Designing a nanobody against one face of acylphosphatase

The residue to keep in mind is a phenylalanine, sitting on a helix of the target with its aromatic ring available to a partner. The target was acylphosphatase, a small enzyme that hydrolyses acylphosphates, and the binder was a nanobody.

Target, acylphosphatase: MFDFLSKKDRTPPALPQGTERRRYIITGQVQGVGFRYRARYAAQTLDLTGWVQNEDDGSVTLEVQGDPDKFISLFAMIQKSDYIQITGIRSKNIPPDPWERGFSVKGY
Starting nanobody: QVQLQESGGGLVQAGGSLRLSCAASGNTSSITYMGWYRQAPGKEREFVAAIFLNNLTLYADSVKGRFTISRDNAKNTVYLQMNSLKPEDTAVYYCASSGKPYWGQGTQVTVSS

The two are predicted to dock like this:
Amino acid sequence: MFDFLSKKDRTPPALPQGTERRRYIITGQVQGVGFRYRARYAAQTLDLTGWVQNEDDGSVTLEVQGDPDKFISLFAMIQKSDYIQITGIRSKNIPPDPWERGFSVKGY
Amino acid sequence: QVQLQESGGGLVQAGGSLRLSCAASGNTSSITYMGWYRQAPGKEREFVAAIFLNNLTLYADSVKGRFTISRDNAKNTVYLQMNSLKPEDTAVYYCASSGKPYWGQGTQVTVSS
């Protein structure tokens, strides 16, 4: 499928220096409690891109990209809810995506 | 306004241990987390560890299992216990808190082989 906007070699916009991307697997009482919408709000407020998805095993996968100093603030904003109970977080750095523009809530 | 005071750095042999301290003072009622970052010469600053009011902790993969962050519940003070230190842990370690993050002068940790 042709990229409609790419008729020649395209380079992505340069990401700001120090941009990181991280995948989090989050466990606890994290589904059906507004986690994904709070994550989107927090990411938009902090100028982070990525996505969030409920998993069939009850966990949430969260990928975020941007200034890594803001990733802790993201979790602080999410945890302000009395209904969200995070009991564990696993993380891994992954390659950044220079074409990503926003933060999406994924899944059904 | 919050002031952060770091202490506990020094020179240590590989395999050794150090304990860093960060005390917060001033308007500390707004603090929701405290944590540590580090910066080695010629490298970008990187996250090390953080602790939240509900005692949830986050660690960088490179330090997991070797470093432990803890907090003194009464004193707005966090500690970073650094065990099994390696030369690649050599850096200036900076404390940060929620709200208006502050980067002081930091505390130097040097791990010799």

That phenylalanine is Phe75 of the target. Ile72, Ala76 and Gln79 lie on the same helical stretch, Ile86 and Ile89 add more greasy surface nearby, and Asp69 and Lys80 bring charge. Residues are numbered sequentially along each chain, so the nanobody numbers follow no antibody scheme.

In the starting model, the binder's second CDR covered much of this surface. Phe52 packed against Ile72, Phe75 and Ala76, Leu56 against Ile86 and Ile89, and Leu58 against Phe75 and Ile89. Tyr33 from the first CDR reached Ile72 and Ala76, while framework Arg45 formed a salt bridge with target Asp69. Structures and outcomes alike were computed, not measured: a structure prediction model's scoring of the interface decided each verdict, and whether any of these designs really binds is unknown.

The first variant carried three substitutions: threonine 28 to isoleucine, phenylalanine 52 to leucine, and asparagine 54 to lysine. Thr28 had no steady target contact, Phe52 covered Ile72, Phe75 and Ala76, and Asn54 hydrogen-bonded to Gln79. Together the changes were predicted to be beneficial, and this variant became the template. Leu52 kept all three of the old contacts with a smaller side chain, and the Lys54 side chain hydrogen-bonded to the backbone of Gln79 and Ser81. The backbone of Leu53 also gained a hydrogen bond to Gln79. The added bonds may have helped, but the three substitutions can't be separated here.

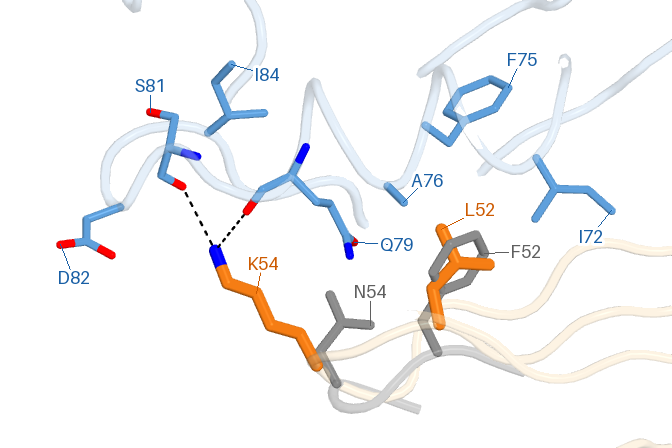
Phenylalanine 52 to leucine and asparagine 54 to lysine, with the old side chains in gray, the new ones in orange, and target residues including Ile72, Phe75, Ala76 and Gln79 in blue. In every panel, a dashed line is a polar contact in that particular model; the text goes by what most predictions agree on, which may be fewer bonds.

Next came tyrosine 33 to lysine, leucine 53 to lysine and leucine 56 to tyrosine, all in one variant. In the template, Tyr33 packed on Ile72 and Ser73, Leu53 held Gln79 through its backbone, and Leu56 lay against Gln79, Ile86 and Ile89. The variant was a far poorer predicted binder, and the template stood. The model gave no dependable placement for the new side chains, so their contacts can't be described. Two added positive charges on a largely greasy surface are a plausible burden, though the blame can't be divided among the three.

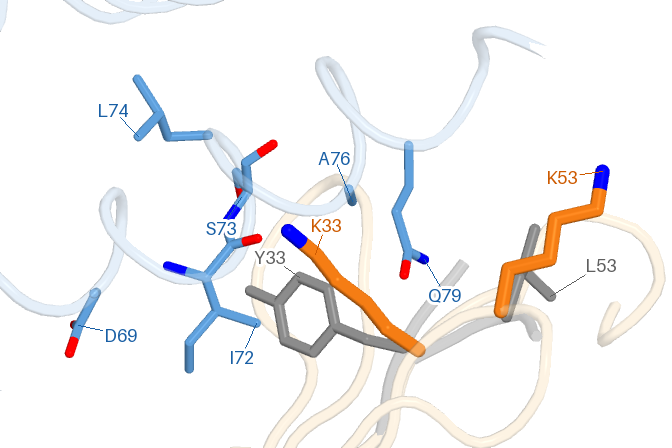
Tyrosine 33 to lysine and leucine 53 to lysine, laid onto the earlier design's pose, near target residues including Asp69, Ile72, Ala76 and Gln79.

Position 56 was then changed alone, from leucine to arginine. The leucine it replaced was the one resting on Gln79, Ile86 and Ile89. This single substitution was predicted to be strongly deleterious, so the template was unchanged. Again no reliable pose emerged. A likely reason is that arginine brings a charge to a spot lined by two isoleucines, which offer it nothing to pair with.

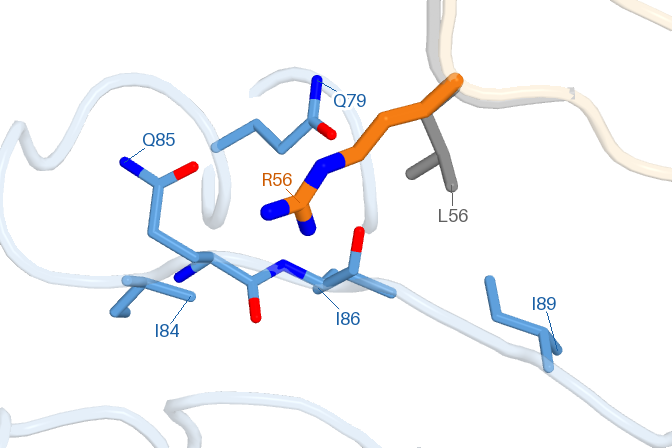
Leucine 56 to arginine, laid onto the earlier design's pose, near target residues Gln79, Ile84, Gln85, Ile86 and Ile89.

The same leucine was also replaced by histidine, a smaller change than arginine and one that put the same contacts with Gln79, Ile86 and Ile89 at stake. It was predicted to bind much worse, and the template remained as it was. The new ring had no trustworthy position in the model. Histidine is more polar than leucine, which probably suits the isoleucines less well.

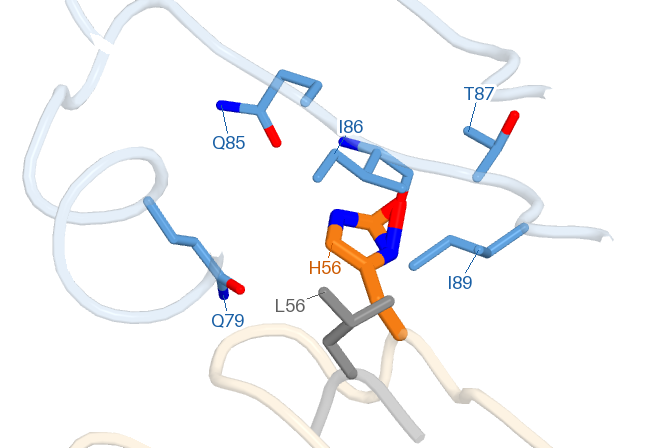
Leucine 56 to histidine, near target residues Gln79, Gln85, Ile86, Thr87 and Ile89.

Tyrosine 59 to aspartate tested the edge of the second CDR. The tyrosine made only a marginal contact with target Ser91. The substitution was predicted to be neutral, and it was not carried forward. Asp59 had no steady contact with the target. With so little touching before or after, there was little for the change to disturb.

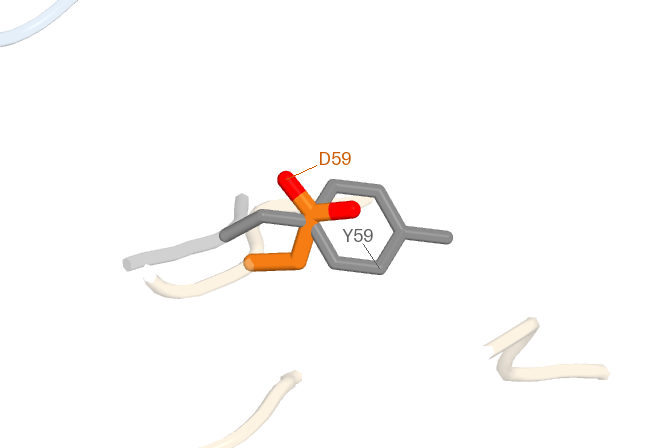
Tyrosine 59 to aspartate, with no target residue close enough to be drawn.

Another variant combined alanine 50 to phenylalanine, leucine 53 to glutamine and lysine 54 to glutamine. Ala50 had packed on Ile72, Leu53 had its backbone hydrogen bond to Gln79, and the Lys54 side chain bonded to the backbone of Gln79 and Ser81. The result was a poorer predicted binder, and the template held. Phe50 still packed on Ile72, but both glutamines made only slight contact with Gln79. Tyr33 picked up a hydrogen bond to Ser73 and packing on Ala76, which evidently did not make up the difference. The lost hydrogen bonds at 53 and 54 fit the outcome, without showing which mattered more.

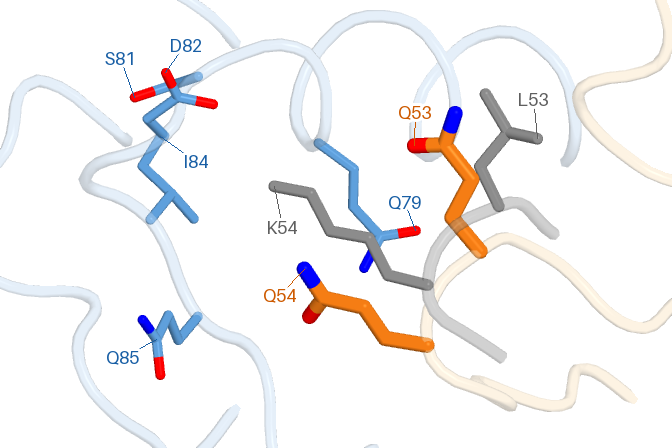
Leucine 53 to glutamine and lysine 54 to glutamine, near target residues Gln79, Ser81, Asp82, Ile84 and Gln85.

Lysine 54 to glutamine was also tried by itself, putting at risk only the side-chain hydrogen bonds to the backbone of Gln79 and Ser81. On its own it was predicted to be deleterious, and the template stayed in place. Gln54 made little more than a glancing contact with Gln79. Glutamine can form hydrogen bonds, but it is shorter than lysine and uncharged, and either difference might account for the loss.

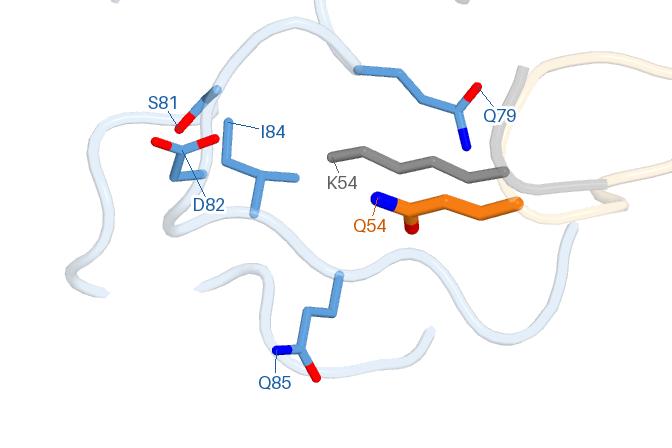
Lysine 54 to glutamine, near target residues Gln79, Ser81, Asp82, Ile84 and Gln85.

Attention moved to leucine 58, which was changed to tyrosine. In the template this leucine packed on Ile72, Phe75 and Ile89, close to the center of the greasy patch. The variant was predicted to bind far worse and was set aside. Tyr58 had no settled pose. Tyrosine is bulkier than leucine and carries a polar hydroxyl, and one or both may be unwelcome among these hydrophobic neighbors.

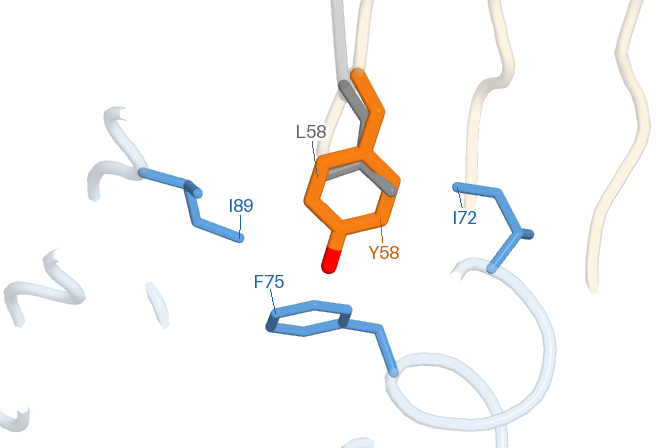
Leucine 58 to tyrosine, near target residues Ile72, Phe75 and Ile89.

A broader variant put aromatic rings at three positions: leucine 52 to phenylalanine, leucine 56 to phenylalanine and leucine 58 to tryptophan. The three leucines covered, in turn, Ile72, Phe75 and Ala76; Gln79, Ile86 and Ile89; and Ile72, Phe75 and Ile89. Together the rings were predicted to be severely harmful, so the template did not change. None of them was placed with confidence. All three remained hydrophobic, so crowding is a more likely problem than polarity, but no single ring can be singled out.

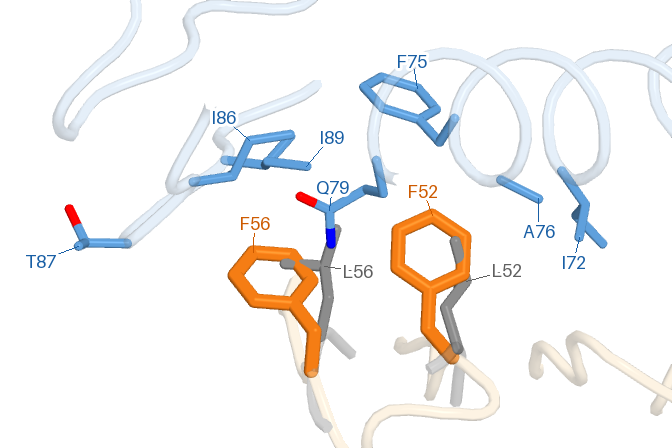
Leucine 52 to phenylalanine and leucine 56 to phenylalanine, near target residues including Ile72, Phe75, Gln79, Ile86 and Ile89.

Leucine 58 was changed once more, this time to methionine, with the same packing on Ile72, Phe75 and Ile89 in play. The variant was a better predicted binder and became the new template. Met58 kept all three contacts and added Tyr24 of the target. Methionine is unbranched and flexible as well as hydrophobic, which may have let it reach the extra neighbor without the bulk of a ring.

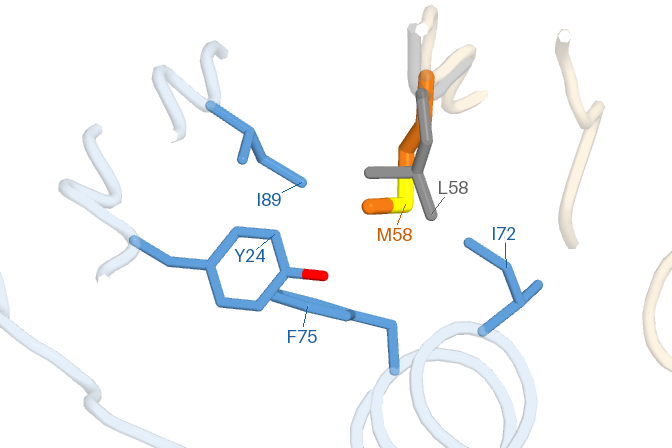
Leucine 58 to methionine, near target residues Tyr24, Ile72, Phe75 and Ile89.

On this template, lysine 54 was replaced by leucine. The lysine side chain now hydrogen-bonded to the backbone of Gln79, Ser81 and Ile84. Losing it was predicted to be strongly deleterious, and the template was kept. Leu54 had no dependable pose. Leucine's side chain can't form hydrogen bonds, so it could not have replaced what the lysine was doing.

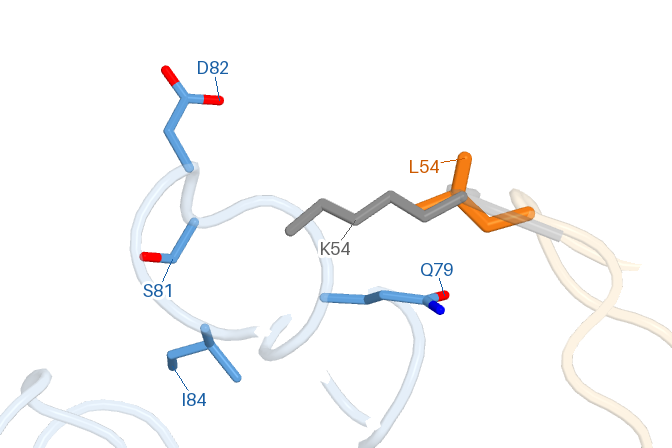
Lysine 54 to leucine, near target residues Gln79, Ser81, Asp82 and Ile84.

The third CDR was tested with serine 98 to glutamate. Ser98 had no steady contact with the target. The substitution was predicted to be helpful, and the variant took over as template. Glu98 itself only grazed Lys80, though their opposite charges should attract. Elsewhere, Tyr33 now packed on Ala76, and Leu53 on Gln79 and Lys80. The charge pairing is a reasonable explanation, but a tentative one given so light a contact.

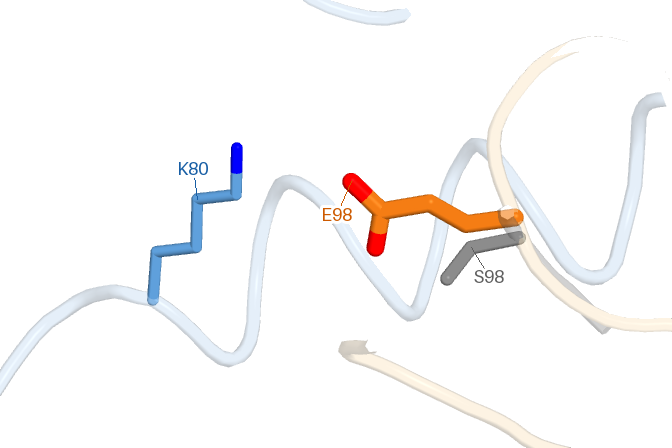
Serine 98 to glutamate, near target residue Lys80.

Leucine 52 to methionine looked like a conservative exchange. The leucine packed on Phe75 and Ala76. Even so, the variant was predicted to bind far worse, and the template was retained. Met52 touched Ile72 and Phe75 but not Ala76, while Tyr33 lost its packing on Ala76 and Leu53 its packing on Gln79 and Lys80. Those losses fit the direction of the result, but such similar side chains leave its size largely unexplained.

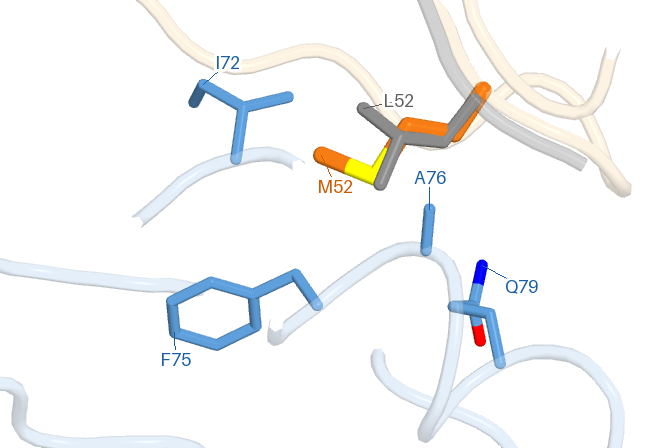
Leucine 52 to methionine, near target residues Ile72, Phe75, Ala76 and Gln79.

Leucine 53 to glutamine followed, as a lone substitution. The leucine's backbone hydrogen-bonded to Gln79, and its side chain packed on Gln79 and Lys80. The change was predicted to be harmful, and the template stood. Gln53 kept the backbone bond but lost the packing, as did Tyr33 on Ala76 and Lys54 on Gln79. A polar side chain probably gains less than leucine from lying against its neighbors here.

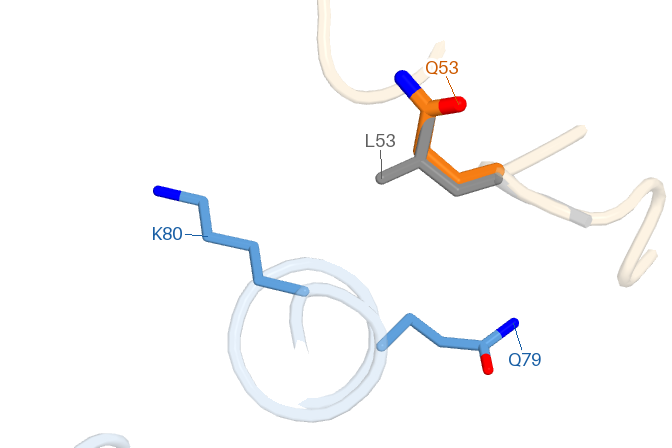
Leucine 53 to glutamine, near target residues Gln79 and Lys80.

Three phenylalanines were then introduced together, replacing tyrosine 33, leucine 53 and methionine 58. Tyr33 packed on Ile72 and Ala76, Leu53 had its backbone bond and its packing on Gln79 and Lys80, and Met58 covered Ile72, Phe75 and Ile89. The trio made a far poorer predicted binder, and the template was unchanged. Phe53 kept every contact of the leucine, Phe33 exchanged Ala76 for Ser73, and Phe58 lost Ile72. These modest shifts don't explain so large a drop, and the substitutions can't be told apart.

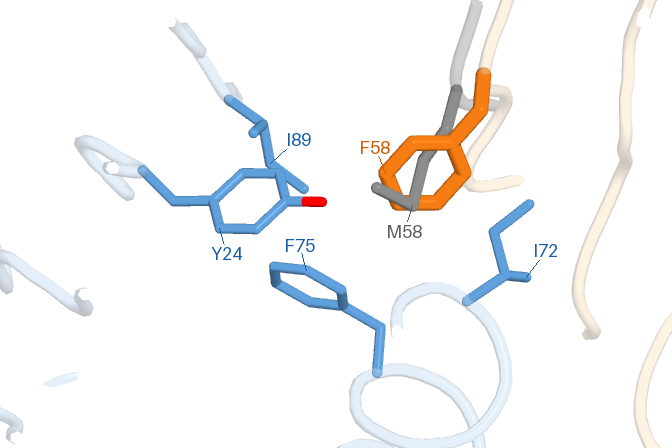
Methionine 58 to phenylalanine, near target residues Tyr24, Ile72, Phe75 and Ile89.

One more variant joined threonine 32 to valine, leucine 53 to aspartate and lysine 54 to glutamine. Thr32 made faint contact with Ala76 and Lys80, Leu53 had its backbone bond and packing, and Lys54 bonded to the backbone of Gln79, Ser81 and Ile84 while packing on Gln79. The combination was predicted to be highly deleterious, and the template stayed. No new side chain had a reliable pose. Giving up the lysine probably contributed, since the same exchange alone had been unfavorable on an earlier template, but the shares of the other two remain unknown.

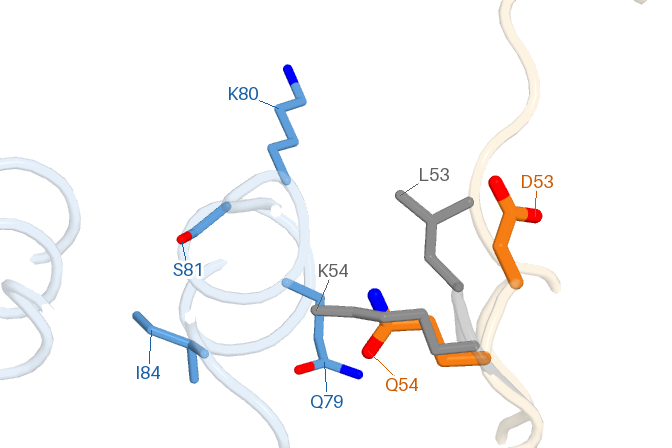
Leucine 53 to aspartate and lysine 54 to glutamine, laid onto the earlier design's pose, near target residues Gln79, Lys80, Ser81 and Ile84.

The best design overall was therefore the template carrying isoleucine 28, leucine 52, lysine 54, methionine 58 and glutamate 98. It was a far better predicted binder than the starting nanobody, with a modelled interface of moderate confidence.

Final nanobody: QVQLQESGGGLVQAGGSLRLSCAASGNISSITYMGWYRQAPGKEREFVAAILLKNLTMYADSVKGRFTISRDNAKNTVYLQMNSLKPEDTAVYYCASEGKPYWGQGTQVTVSS

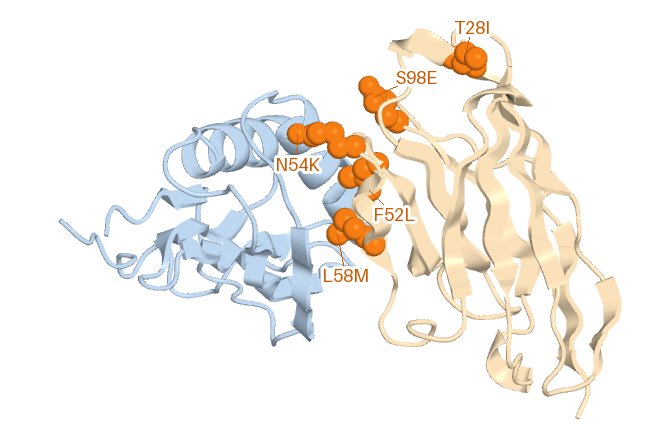
The whole final complex, with the target in pale blue, the binder in pale orange, and the side chains that differ from the start shown as orange spheres.

So what does this target want from a binder? The predictions favor compact, flexible hydrophobic side chains from the second CDR over Phe75 and its neighbors. At 52 that meant leucine, with methionine much worse. At 56 it meant leucine again: arginine and histidine each failed alone, and tyrosine and phenylalanine failed in combinations. At 58 methionine did best, leucine was workable and tyrosine was poor, while tryptophan and phenylalanine appeared only in failed combinations.

Position 54 favored lysine, whose side chain bonds to the target's backbone around Gln79 to Ile84; glutamine was worse and leucine much worse. Position 53 favored leucine over glutamine, for packing as well as its backbone bond. A negative charge at 98, near Lys80, was predicted to help. Tyr33 is worth keeping, though its replacements were tested only in company. Tyr37, Arg45 and Phe47 touched the target throughout the starting and final models but were never varied, so their value is inferred from contacts alone. What the predictions advise against is charge or extra polarity at 56, a tyrosine at 58, and the loss of lysine at 54.